# Substitutions in a minibinder against a DUF3489 domain-containing protein

The target was a DUF3489 domain-containing protein from Alphaproteobacteria.

Target sequence: MTTSEKKKASSKAAQKSPIKAGTKPNFKSKGPTRLDQLQELITREGGASISEMVEATGWQQHSVRGALAGALKKRGLAITSEKIEGVRRYQATAPAQ

Starting minibinder sequence: SNAAAGLSPEEIARRVDAIIRAIKRMLRRVPDPEARRAIIRRWARYIYRRYGVDGVEEYLAAP

Predicted starting complex, target first:
């Protein structure tokens, strides 16, 4: 009989509380991401320059460049760029919706 | 047509021509026919809205 009659704060190690409740109660839903905003900009006619992407998202320039190099490409977008009227503009073909 | 305010017809043609050449370079990197058509349509609309020049799709599609 292994009953420590000390007042334990919690009972016997909570055997099997059904789920780590600490994950759900925080109804913190993800709002629309700035990544979605960037994807929309570079899918539109004319694409977008880094400056336009910075203005639309409020991100720093290096964060926009990081998204282009990583997260947006991981979404399966074919991103290309070309210098148009002296400004590099980025264009992606969005996957079929 | 509005972005062309103050530009001569020669300057507009020169700018549109440079854009067409740039998009043809981009298209050489885009093998998928549907993606190529989408790029052509998007940039033809960009040129029309910015400079009032219509009918560039055939130039964008030409070799």
């Amino acid at each position: 009989m292994t009953t420590s009659e000390k007042k334990k704060a919690s009972s016997k190690a909570a055997q099997k509380s059904p789920i780590k409740a600490g994950t759900k109660p925080n109804f913190k839903s993800k709002g629309p991401t700035r990544l979605d905003q960037l994807q929309e900009l570079i899918t539109r006619e004319g694409g977008a320059s880094i400056s336009e992407m910075v203005e639309a998202t409020g991100w720093q320039q290096h964060s926009v460049r990081g998204a282009l190099a990583g997260a947006l490409k991981k979404r399966g977008l074919a991103i290309t760029s070309e210098k148009i009227e002296g400004v590099r503009r980025y264009q992606a073909t969005a996957p079929a919706q | 047509s509005n972005a062309a305010a103050g530009l001569s017809p020669e300057e507009i043609a020169r700018r549109v021509d440079a854009i067409i050449r740039a998009i043809k370079r981009m298209l050489r990197r885009v093998p998928d026919p549907e993606a190529r058509r989408a790029i052509i349509r998007r940039w033809a609309r960009y040129i029309y809205r910015r400079y009032g020049v219509d009918g560039v799709e055939e130039y964008l599609a030409a070799p």

All structures and binding outcomes described here were predicted computationally, and none was measured.

## W43->L

The first mutant replaced the binder's W43, in helix 2, which lay against the target's G46 and I84 and formed a hydrogen bond with its Q91. Predicted binding was weaker than for the starting design, which remained the baseline. The mutant could not be placed reliably on the target. Leucine is hydrophobic but smaller than tryptophan, and it probably could not cover the same surface.

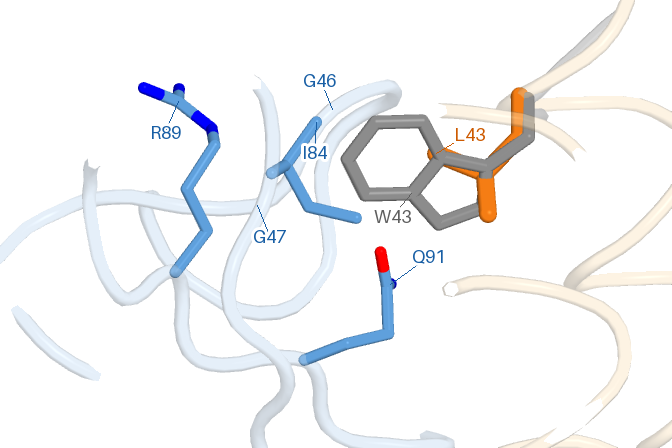
W43->L overlaid on the earlier design's pose near target G46, I84 and Q91, with the old side chain in gray, the new one in orange and target residues in blue. The close-ups each come from a single predicted structure, whose polar contacts are dashed; the text goes by what most predictions agree on, which may be fewer bonds.

## I23->K + R29->L

Both substitutions lay in binder helix 1, where I23 grazed the target's I84 and R29 formed a salt bridge with its E82. The mutant was predicted to bind worse and was set aside. No dependable binding pose emerged. Leucine cannot pair with a carboxylate, and lysine brought a charge near a hydrophobic side chain, so either change could have been responsible.

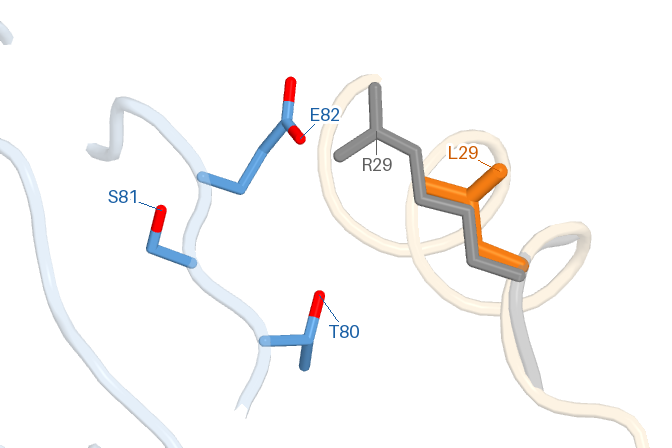
R29->L overlaid on the earlier design's pose, beside target T80, S81 and E82.

## M26->R + Y46->V + R49->A

In helix 1, the binder's M26 rested on target T80 and E82. In helix 2, Y46 contacted target G46 and hydrogen-bonded to E85, while R49 formed a salt bridge with target E45. Predicted binding was reduced, and the baseline stood. The arrangement of the complex was uncertain. Valine and alanine could supply neither polar interaction, a plausible cost, although the three substitutions could not be judged separately.

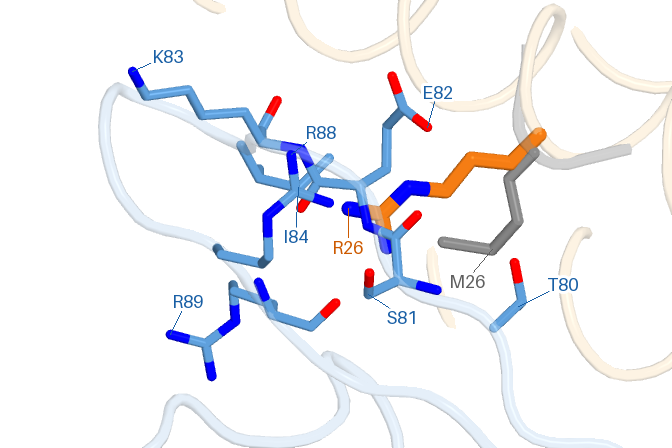
M26->R overlaid on the earlier design's pose, near target T80, S81, E82 and K83.

## Y46->M + Y51->F

These two tyrosines of binder helix 2 each formed a hydrogen bond with the target's E85. Y46 also lay against target G46, and Y51 against E85 itself. Predicted binding was weaker, so both tyrosines were retained. The mutant had no well-defined position on the target. Both replacements kept hydrophobic bulk but lacked a hydroxyl, suggesting that this glutamate needed hydrogen-bond donors as well as packing.

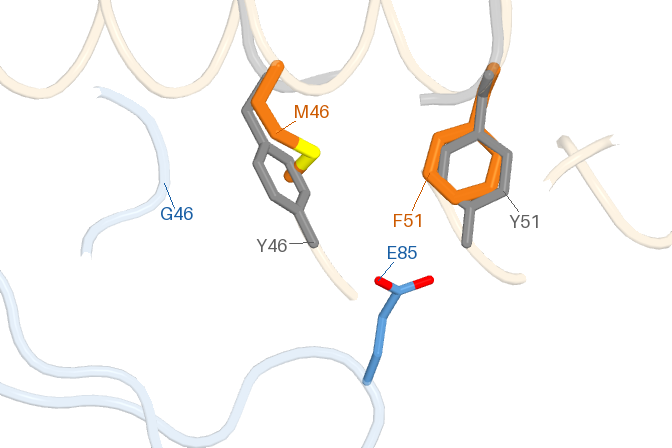
Y46->M + Y51->F overlaid on the earlier design's pose, with target G46 and E85.

## R25->E + Y46->F

The binder's R25, in helix 1, packed against target E82 and formed a salt bridge with it, while Y46 contacted target G46 and E85. This mutant was predicted to bind worse than the baseline and was not carried forward. Its pose could not be established. Glutamate at position 25 may have repelled E82, and phenylalanine lacked the hydroxyl that had bonded to E85.

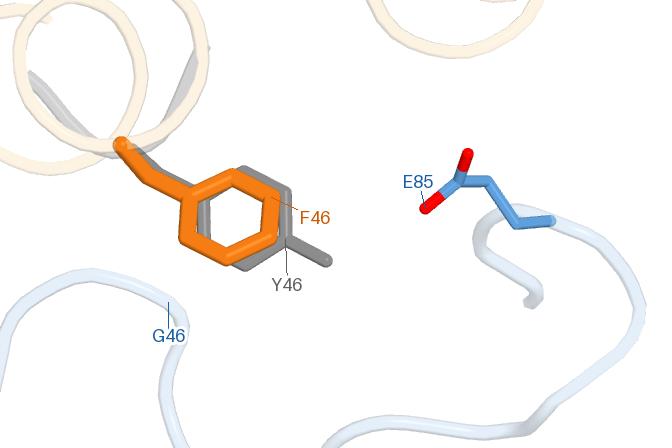
Y46->F overlaid on the earlier design's pose, with target G46 and E85.

## A38->V + R42->S

In binder helix 2, A38 made no consistent contact with the target. R42 hydrogen-bonded to the backbone of target T43 and A92 and lay against E45. Predicted binding was greatly improved, and the mutant became the baseline.

V38 now packed against the target's T93, and S42 formed hydrogen bonds with the backbone of target R44 and G46 and with Q91. The short serine may have let the helix settle closer to this loop while valine filled space beside T93. Their individual contributions were not separated.

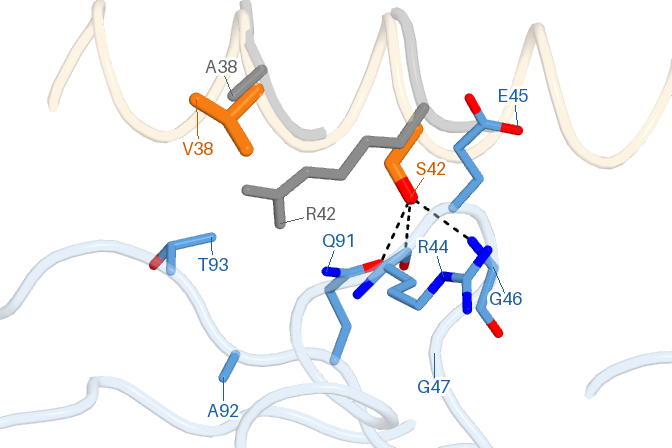
A38->V + R42->S, with target R44, E45, G46, Q91 and T93.

## I23->T + W43->F + L60->I

In the new baseline, the binder's I23 packed against target I84, and W43 covered target G46, I84 and R89 while hydrogen-bonding to Q91. L60, in helix 3, had no persistent target contact. Predicted binding was stronger, and all three substitutions were carried forward.

F43 packed against target G46, I84 and Q91 without the hydrogen bond, T23 only brushed I84, and I60 stayed clear of the target. The binder's S42 lost its bond to target R44 but gained a backbone-to-backbone hydrogen bond with G46. A more compact aromatic ring may have allowed this close approach, although no mutant isolated its effect.

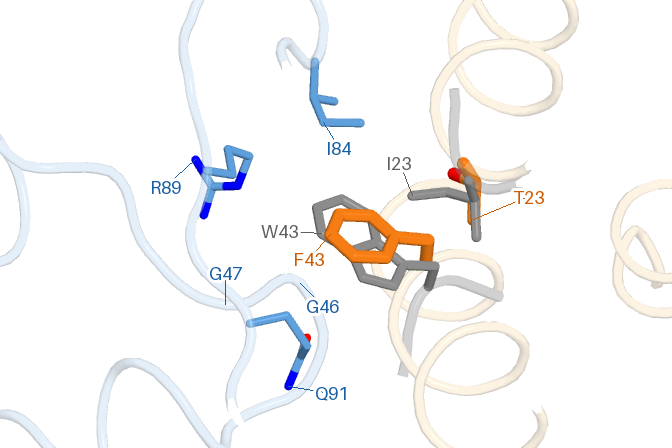
I23->T + W43->F, with target G46, I84, R89 and Q91.

## I19->T + S42->N + D54->P

The binder's I19, in helix 1, lay against target I84 and E85, and S42 was hydrogen-bonded to the target's G46 backbone and Q91. D54 sat in a binder loop without steady target contact. Predicted binding was reduced, leaving the baseline as it was.

T19 kept only the contact with I84, and P54 gained none. N42 instead bonded to the backbone of target T43 and packed against E45. New packing of binder A22 on target I84, and of binder M26 on target Q91, evidently did not compensate. Asparagine may have been too large for the close fit of serine, though the other substitutions could also have contributed.

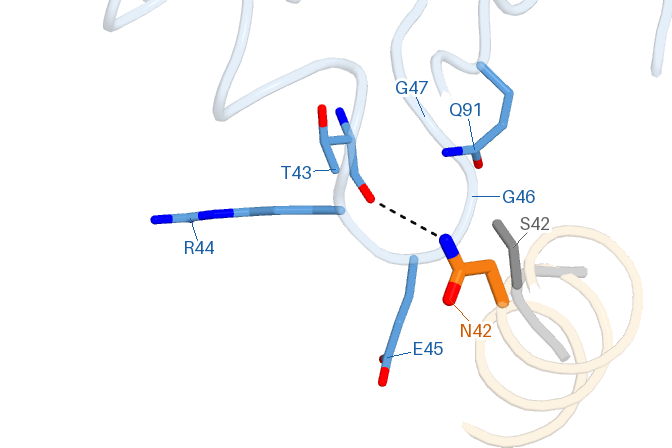
S42->N, with target T43, E45, G46 and Q91.

## A35->M + R49->E

Along binder helix 2, A35 touched the target's T93, and R49 engaged target E45 through a salt bridge and a hydrogen bond to its backbone. The mutant was predicted to bind far worse and was discarded. No reliable complex was obtained. Reversing the charge at position 49 probably set up repulsion with E45, and methionine may also have crowded T93.

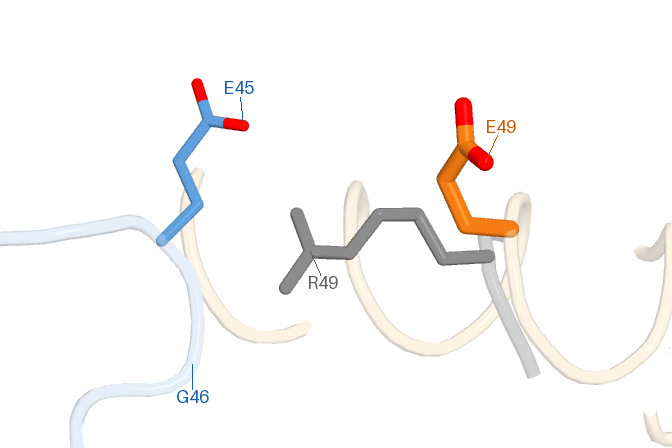
R49->E overlaid on the earlier design's pose, with target E45 and G46.

## S8->P

S8 lay in the binder loop preceding helix 1 and had no lasting contact with the target. Predicted binding was improved, and this mutant became the baseline. P8 did not engage the target either, so its contacts did not explain the gain. Proline restricts backbone motion and might have steadied the loop, but this was conjecture.

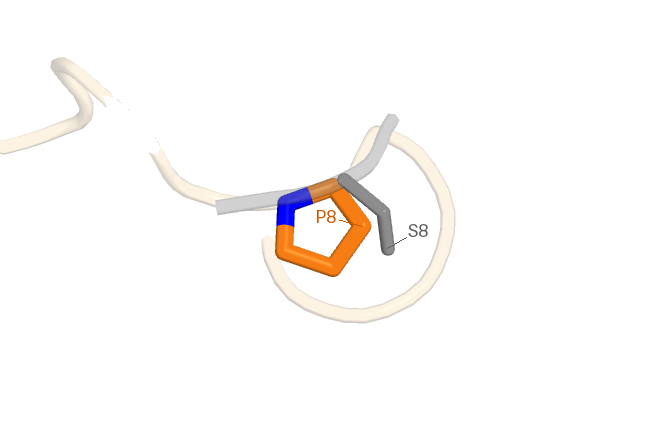
S8->P, with no target residue close enough to be drawn.

## R15->Q + Y46->Q + R49->I

The binder's R15, in helix 1, had no stable target contact. Y46 by this stage packed against target G46, I84 and R89 and hydrogen-bonded to E85, while R49 paired with target E45. Predicted binding was much weaker, and the baseline was kept. The mutant's placement was uncertain. Glutamine can donate a hydrogen bond but lacks tyrosine's broad ring, and isoleucine cannot form a salt bridge, so both packing and charge pairing may have suffered.

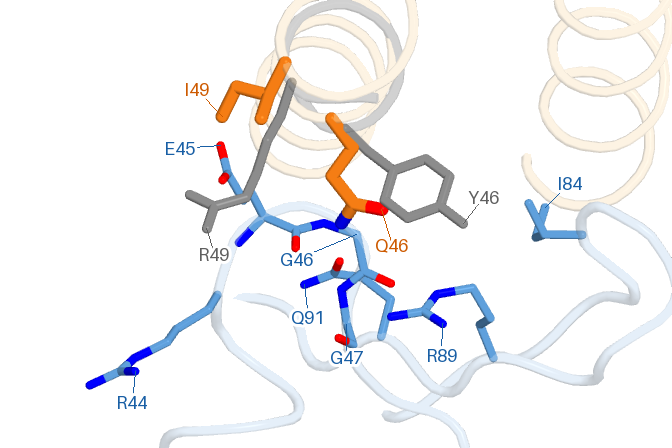
Y46->Q + R49->I overlaid on the earlier design's pose, near target E45, G46, I84 and R89.

## R25->E + F43->I + Y46->R

The binder's R25 paired with target E82. Its F43 and Y46 shared the surface of target G46 and I84, with F43 also reaching Q91 and Y46 reaching R89 and E85. Predicted binding was sharply reduced, and none of the substitutions was kept. No convincing pose was found. Likely causes included the loss of both rings and the placement of like charges together, binder E25 near target E82 and binder R46 near target R89.

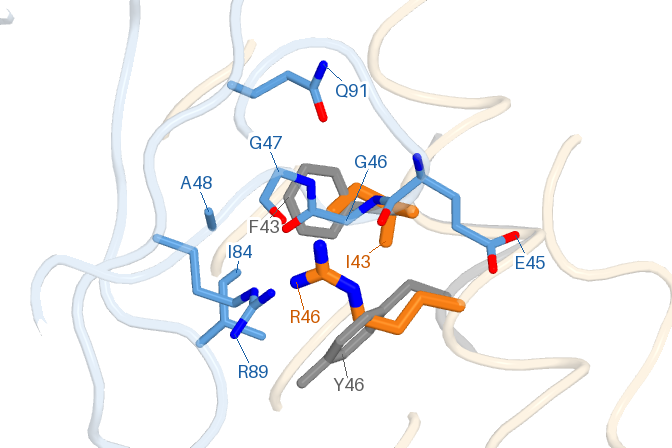
F43->I + Y46->R overlaid on the earlier design's pose, near target G46, I84, R89 and Q91.

## M26->K + Y46->A + Y51->H

The binder's M26 lay along the target strand from T80 to E82. Y46 covered target G46, I84 and R89, and both it and Y51 hydrogen-bonded to target E85. This mutant was predicted to bind much worse, so the baseline stayed in place. Its binding mode was unresolved. Alanine removed the ring at position 46, histidine may have been too short to reach E85, and charged lysine may have suited the strand less well than methionine.

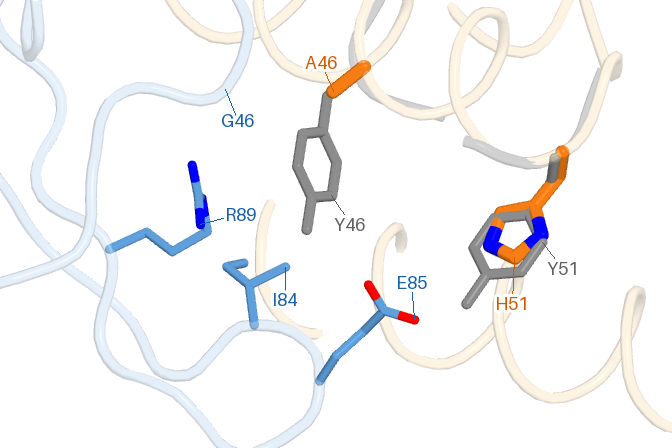
Y46->A + Y51->H overlaid on the earlier design's pose, with target G46, I84, E85 and R89.

## R15->G + F43->Y

The binder's R15 made no regular target contact, whereas F43 packed against target G46, I84 and Q91. Predicted binding was far weaker, and the mutant was set aside.

Y43 kept that packing and added hydrogen bonds to the target's G46 backbone and Q91. Binder S42 regained its bond to the target's R44 backbone, and binder A22 packed against target I84. Around target E85, however, which G15 only grazed, the binder lost the packing of I19 and Y51 and the hydrogen bond from Y46. The added hydroxyl may have shifted the binder away from E85, or glycine may have destabilized helix 1. In either case, the new hydrogen bonds did not yield better predicted binding.

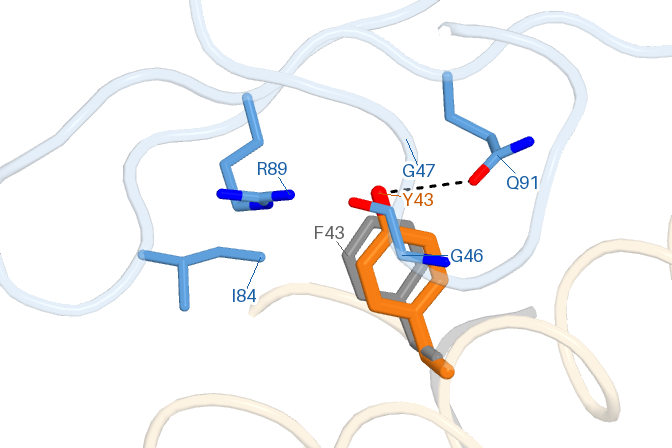
F43->Y, with target G46, I84, R89 and Q91.

## R29->A + S42->N + F43->N

The binder's R29 formed a salt bridge with target E82 and a hydrogen bond with the S81 backbone. Its S42 and F43 both met target G46 and Q91, and F43 also covered I84. Predicted binding was greatly reduced, and the baseline was retained. The complex could not be modelled with confidence. Alanine gave up the charge pair, while the asparagines probably disturbed the close fit at G46 and left I84 poorly covered.

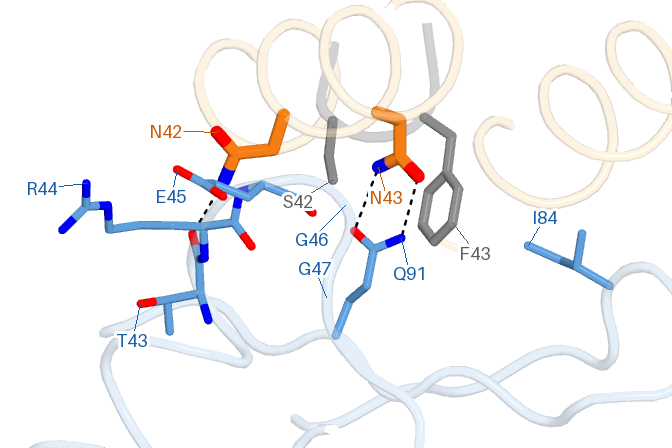
S42->N + F43->N, with target G46, I84 and Q91.

## A22->L + D32->V + F43->Y

In binder helix 1, A22 lightly touched target E82, K83 and I84. D32, in the following loop, had no steady target contact, and F43 rested on target G46, I84 and Q91. The mutant was predicted to bind far worse and was not adopted. It had no reliable pose. Leucine may have crowded the target strand, and valine may have altered the binder loop. Y43 again accompanied a large predicted loss, but it was never tested alone.

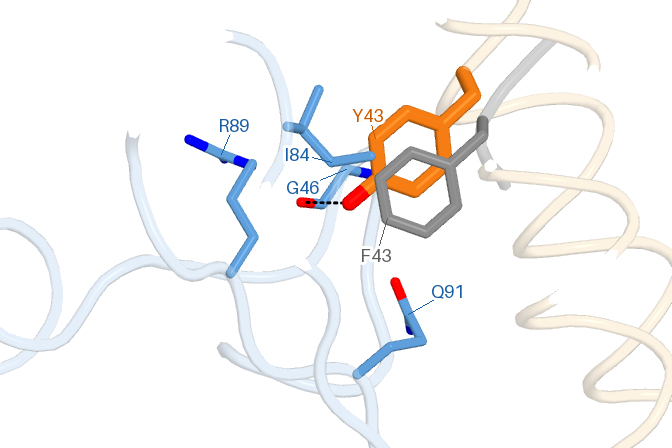
F43->Y, with target G46, I84, R89 and Q91.

## The final design and the target's preferences

The best design carried S8->P + I23->T + A38->V + R42->S + W43->F + L60->I. It was predicted to bind far better than the starting design, with a confidently modelled interface.

Final sequence: SNAAAGLPPEEIARRVDAIIRATKRMLRRVPDPEARRVIIRSFARYIYRRYGVDGVEEYIAAP

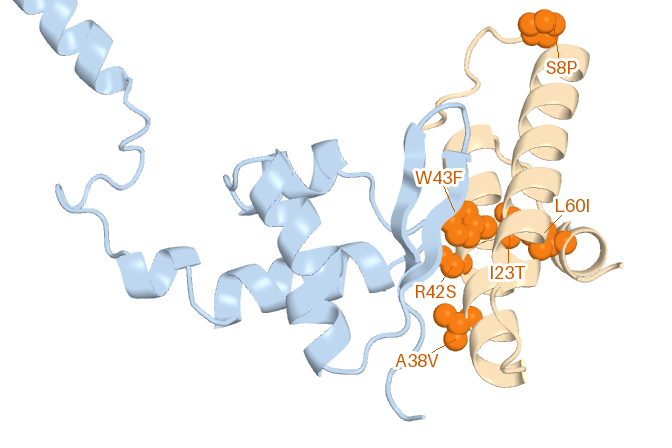
The whole final complex, with the target in pale blue, the binder in pale orange and the side chains that differ from the start as orange spheres.

At the center of the interface, the predictions favored a small polar residue at binder position 42, with serine bonding to the target's G46 backbone and Q91. Beside it they favored aromatic rings over target G46 and I84: phenylalanine at binder position 43 and tyrosine at 46. Hydrophobic binder residues completed the packing, with I19 on target I84 and E85, M26 along target T80 to E82, and A35, V38 and I39 around target T93.

Around this center, the predictions favored positive charges and hydrogen-bond donors facing the target's glutamates. Binder R25 and R29 paired with target E82, R49 paired with target E45, and R50, Y46 and Y51 engaged target E85. Proline was also preferred at binder position 8, outside the interface.

The predictions argued against acidic or uncharged replacements for R25, R29 and R49, basic residues at binder position 26, asparagine at 42, a non-aromatic residue or tyrosine at 43, and replacement of Y46 or Y51. Only W43->L and S8->P were tested singly, so the other preferences remained inferences from combined substitutions.